Interviewer: The target is a HicA family toxin of a type II toxin-antitoxin system, from unclassified Caldilineaceae.

Its sequence is: MPRIPPRSVREVCKILEEHGFREIRQTGSHIQMQARIETERGWTTVTVPVPNHSEIPVGTIRRIIRLSQVPRENFE

The starting nanobody, numbered sequentially along the chain, is: EVQLVESGGGVVQPGGSLRLSCAASGFSISDHHMYWYRQAAGIERELIASIFRSGKTNYVDSVKGRFTISRDNSENTMYLQMNSLRAEDTGLYYCARPTGPVTTGRKPPVYWGQGTLVTVSS

Designer: All structures and outcomes here are computed predictions, untested by experiment.

Interviewer: What happens with the binder edits Phe52 to Tyr and Pro101 to Ile?

Designer: The mutant ranks far lower, with no reliable pose. In the parent, Phe52 rests against target Thr39 and Glu40, and Pro101 against target His19, Ile37, Gln69 and Val70. Proline's rigid ring may help shape CDR3 for that patch.

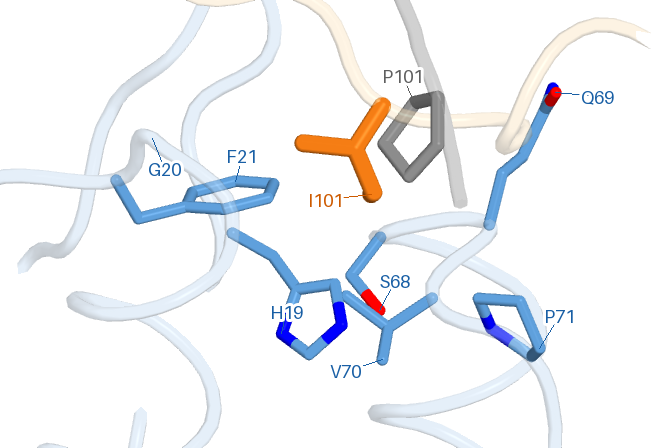
Pro101 to Ile near target His19, Gln69 and Val70, with the old side chain gray, the new orange and target residues blue. In every panel, a dashed line is a polar contact in that particular model; the discussion ignores those that don't recur across predictions.

Interviewer: And Thr99 to Gly with Val102 to Trp, both in CDR3?

Designer: Predicted binding is much worse, and placement is uncertain. The parent's Val102 pairs backbone to backbone with target Glu38. Tryptophan might crowd that pairing, while glycine might loosen the loop.

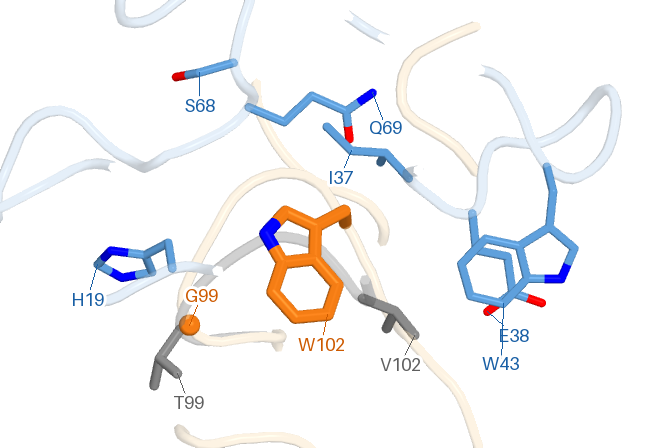
Val102 to Trp and Thr99 to Gly, overlaid on the parent's pose, near target His19, Glu38 and Trp43.

Interviewer: Lys56 to Tyr with Thr99 to Val?

Designer: This ranks lower. In CDR2, the parent's Lys56 hydrogen-bonds to the backbone of target Glu40, whereas Thr99 only grazes the target. Without a dependable mutant pose, the cause stays open.

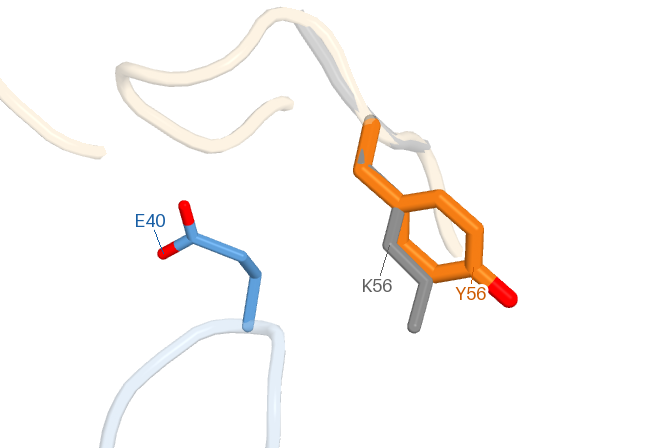
Lys56 to Tyr, overlaid on the parent's pose, beside target Glu40.

Interviewer: What about Arg97 to His with Val102 to Asn?

Designer: The pair is predicted to be deleterious, with no settled pose. Arg97 forms a salt bridge with target Glu73, which the shorter, mostly neutral histidine probably cannot keep. Asparagine replaces valine's nonpolar surface beside target Glu38.

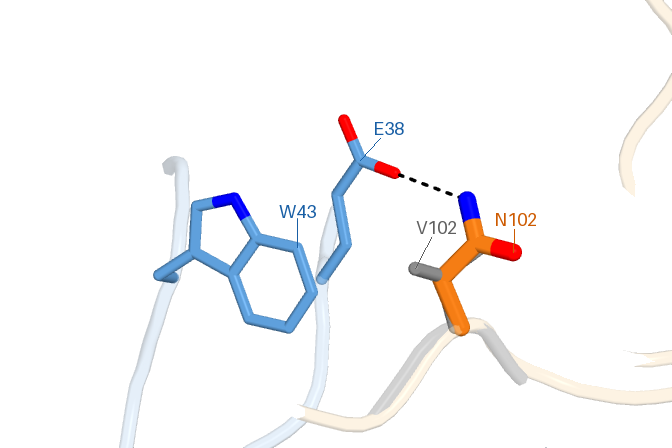
Val102 to Asn beside target Glu38 and Trp43.

Interviewer: His32 to Tyr with Arg106 to Ser?

Designer: That ranks far lower and cannot be placed reliably. In the parent, His32 touches target Pro71, and Arg106 reaches target His19 and the Glu18 backbone. Serine likely lacks that reach, though tyrosine's bulk could also matter.

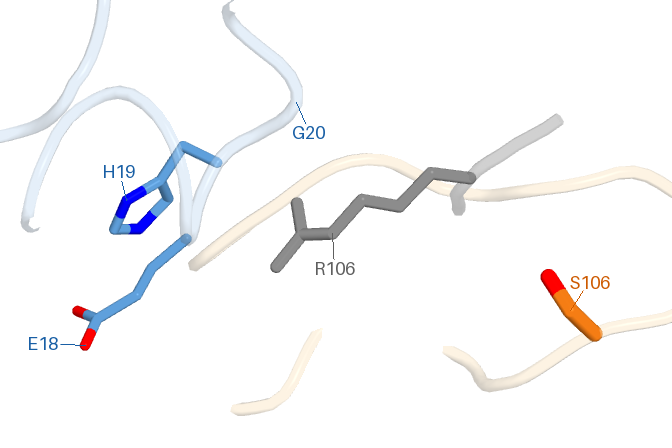
Arg106 to Ser, overlaid on the parent's pose, near target Glu18, His19 and Gly20.

Interviewer: How do His33 to Leu and Gly100 to Tyr fare?

Designer: The mutant is predicted to bind much worse, and its pose is unclear. Leucine cannot reproduce His33's hydrogen bond to target Gln69, and tyrosine may not fit where glycine lets the loop skim the target.

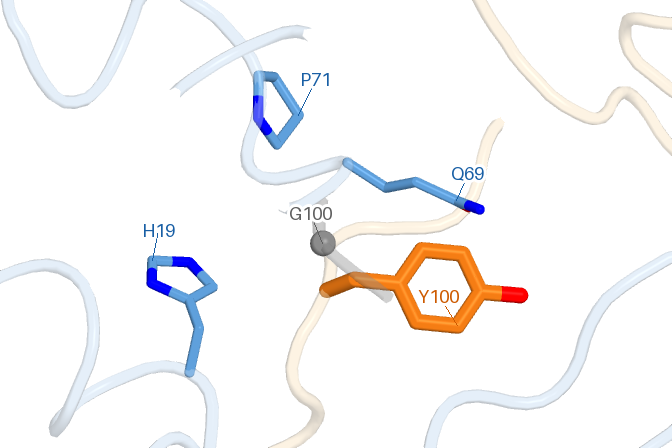
Gly100 to Tyr, overlaid on the parent's pose, near target His19, Gln69 and Pro71.

Interviewer: And Phe52 to Tyr with Thr103 to Val?

Designer: This ranks higher and becomes the parent. Tyr52 keeps the ring's contacts with target Thr39 and Glu40. Where Thr103 only brushes the surface, Val103 settles against target Gly20, and neighbouring Val102 gains contact with target Trp43. Swapping a hydroxyl for a methyl plausibly suits this largely nonpolar patch, though neither edit is isolated.

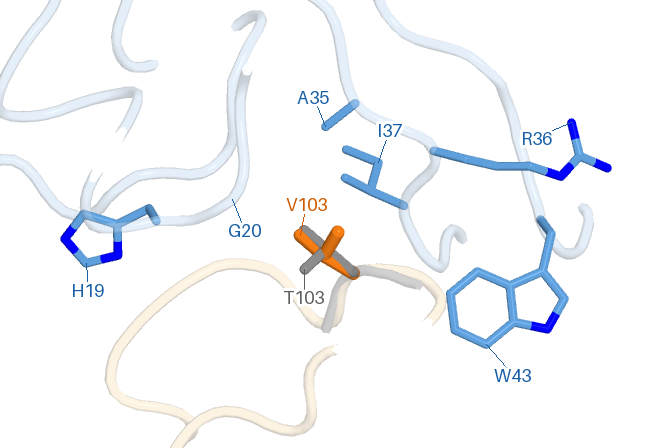
Thr103 to Val near target Gly20, Ala35, Ile37 and Trp43.

Interviewer: His33 to Arg with Tyr52 to Phe?

Designer: Predicted binding is far better, so both edits carry forward alongside Val103. Arg33, in CDR1, keeps the hydrogen bond to target Gln69, and the restored Phe52 covers target Glu38 as well as Thr39 and Glu40. Binder Tyr35 and Leu47 now press against that Glu38, and binder Ser50 hydrogen-bonds to it. This closer fit seems to outweigh losses elsewhere, including binder His32's contact with target Pro71.

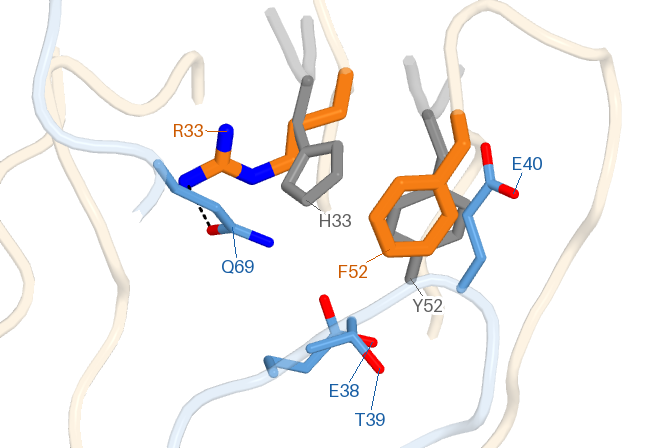
His33 to Arg and Tyr52 to Phe with target Glu38, Thr39, Glu40 and Gln69.

Interviewer: What about Val102 to Lys with Thr104 to Leu?

Designer: They rank far lower than the new parent. Both positions keep their backbone pairing, with target Glu38 and Arg36 respectively, and Leu104 leans on target Arg36 and Trp43. However, binder Tyr35 and Leu47 lose hold of target Glu38, which may cost more than new polar contacts elsewhere repay.

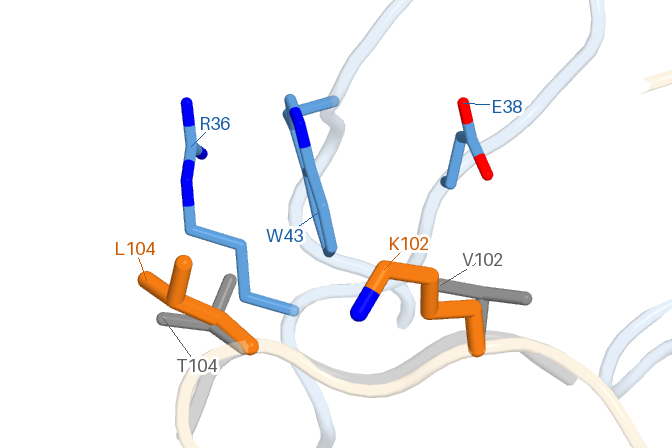
Val102 to Lys and Thr104 to Leu with target Arg36, Glu38 and Trp43.

Interviewer: Lys56 to Asn with Thr104 to Tyr?

Designer: Together they are predicted to be neutral, and the parent stays. Asn56 trades packing against target Glu40 for a hydrogen bond. Tyr104 keeps the backbone pairing and lies against target Arg36 and Trp43, but threonine's extra hydrogen bond goes, as does binder Val103's contact with target Ile37. Gains and losses appear to cancel.

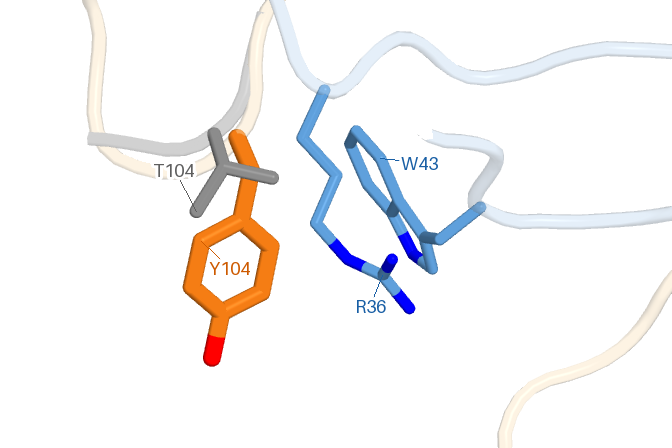
Thr104 to Tyr beside target Arg36 and Trp43.

Interviewer: And Phe52 to Met with Thr104 to Ile?

Designer: This mutant is predicted to bind much worse. Ile104 adds packing against target Arg36 and Trp43, but Met52 misses target Thr39. Binder Leu47 also leaves target Glu38, and binder Asn58 loses its bond to the target's Glu40 backbone. A flat ring may support this region better than a flexible chain.

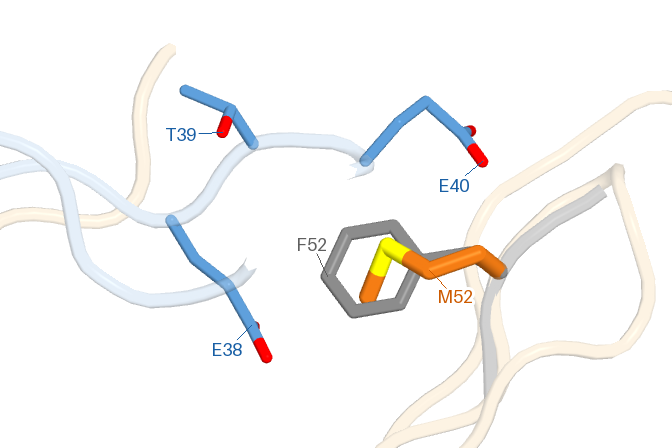
Phe52 to Met near target Glu38, Thr39 and Glu40, with the parent overlaid on the mutant's pose.

Interviewer: Asn58 to Asp with Gly100 to Arg?

Designer: That ranks far lower, with no trustworthy pose. The parent's Asn58 hydrogen-bonds to target Glu38 and the backbone of target Thr39 and Glu40. Aspartate lacks the amide donor and probably repels the glutamate, while arginine may crowd CDR3.

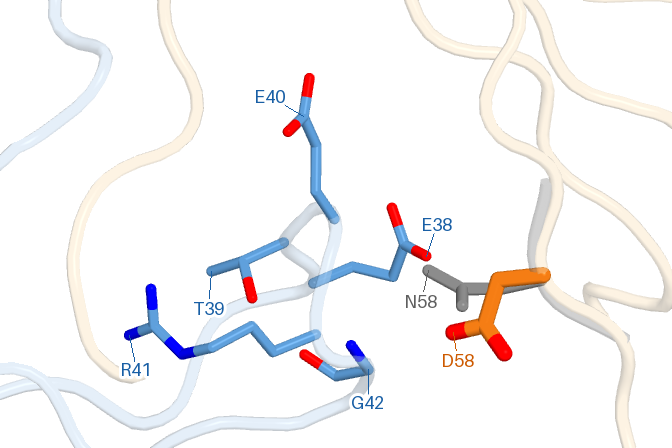
Asn58 to Asp, overlaid on the parent's pose, near target Glu38, Thr39 and Glu40.

Interviewer: How about Val102 to Ser with Val103 to Glu?

Designer: The pair is predicted to be strongly deleterious, leaving placement uncertain. In the parent, Val102 meets target Trp43, and Val103 meets target Gly20, Ala35 and Ile37. Polar or charged replacements likely suit those nonpolar surfaces poorly.

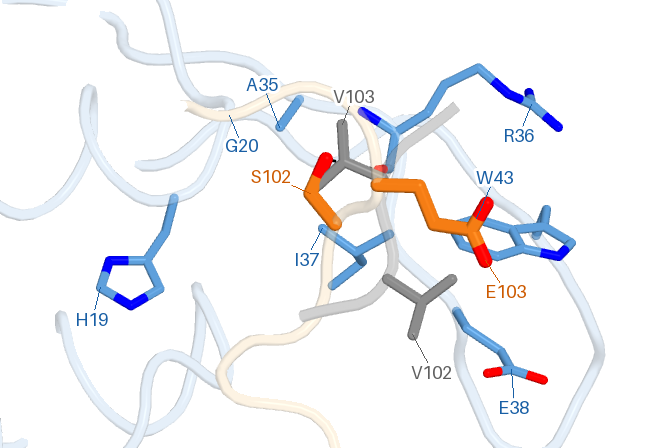
Val102 to Ser and Val103 to Glu near target Gly20, Ala35, Ile37 and Trp43.

Interviewer: Thr99 to Arg with Thr104 to Glu?

Designer: It ranks lower. Glu104 gains a salt bridge with target Arg36, and Arg99 still only grazes target Pro71. Binder Val103 loses target Ile37, but that also happens in the neutral mutant, so the contacts don't clearly explain the drop.

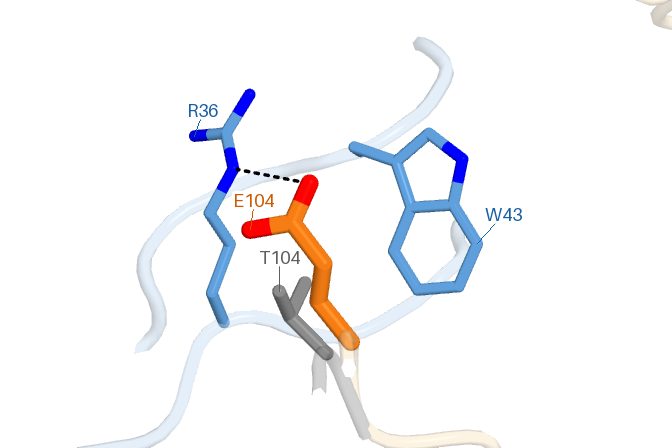
Thr104 to Glu beside target Arg36 and Trp43.

Interviewer: And Asn58 to Trp with Val102 to Leu?

Designer: Predicted binding is far worse. Leu102 keeps the backbone pairing, but Trp58 finds no lasting contact, and binder Tyr35, Leu47 and Ser50 each lose a contact with target Glu38. Disruption around that glutamate is a likely cause.

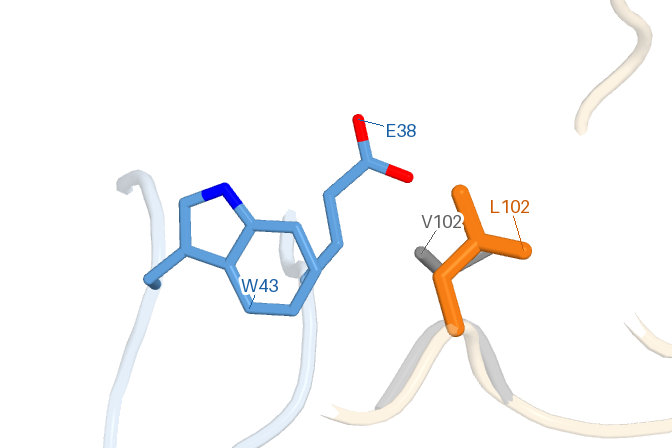
Val102 to Leu beside target Glu38 and Trp43.

Interviewer: Asn58 to Asp with Thr99 to Glu?

Designer: This ranks much lower and has no reliable pose. Thr99 hardly engages the target in the parent. Both Asp58 mutants fare similarly, which suggests that an acid beside target Glu38 is unfavorable, although each carries another edit.

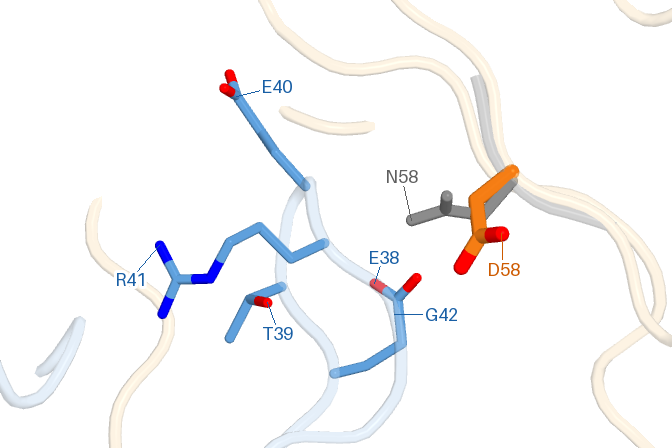
Asn58 to Asp, overlaid on the parent's pose, beside target Glu38 through Gly42.

Interviewer: What about Ser50 to Gly with Asn58 to Pro?

Designer: They are predicted to be strongly deleterious. Both side chains that bond to target Glu38 are replaced, and neither position keeps a steady contact. The binder shifts: its Arg33 leaves target Gln69 for a salt bridge with target Glu38, and its Tyr35 loses that glutamate. The new bridge apparently cannot replace the network.

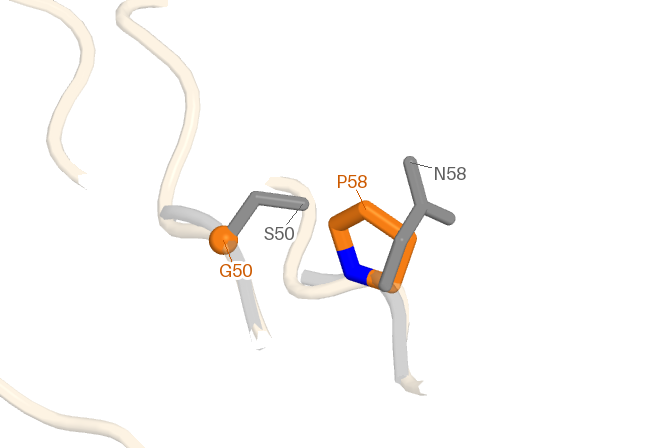
Ser50 to Gly and Asn58 to Pro, with the parent overlaid on the mutant's pose.

Interviewer: Which design ranks highest overall?

Designer: The one carrying His33 to Arg and Thr103 to Val, which has a confident modelled interface and is predicted to bind far better than the start.

Its sequence is: EVQLVESGGGVVQPGGSLRLSCAASGFSISDHRMYWYRQAAGIERELIASIFRSGKTNYVDSVKGRFTISRDNSENTMYLQMNSLRAEDTGLYYCARPTGPVVTGRKPPVYWGQGTLVTVSS

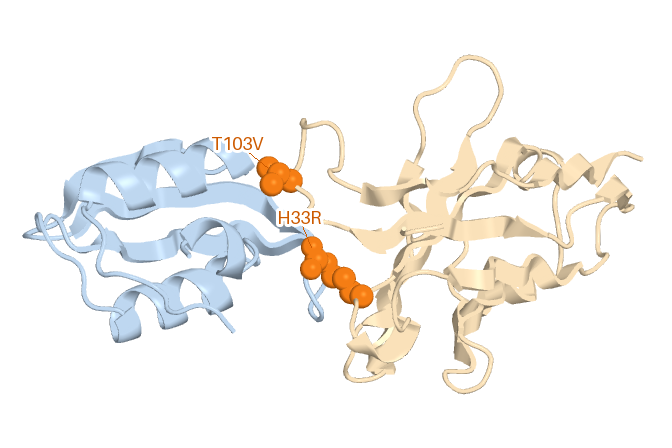
The whole final complex, target pale blue and binder pale orange, with the changed side chains, Arg33 and Val103, as orange spheres.

Interviewer: What does this target want from a binder?

Designer: The predictions favor surrounding target Glu38 with neutral hydrogen-bond donors, binder Tyr35, Ser50 and Asn58, backed by packing from binder Leu47 and Phe52. They favor arginine at binder position 33, bonding to target Gln69.

In CDR3, they favor Gly100 and Pro101 followed by small nonpolar side chains at 102 and 103, with the backbone at 102 and 104 pairing with target Glu38 and Arg36. Binder positions 56 and 104 tolerate asparagine and tyrosine together.

Since the edits come in pairs, individual blame is tentative. Still, the predictions disfavor replacing the binder's Asn58, losing the ring at 52, adding bulk at 100 or 102, and putting polar or charged groups at 102 or 103.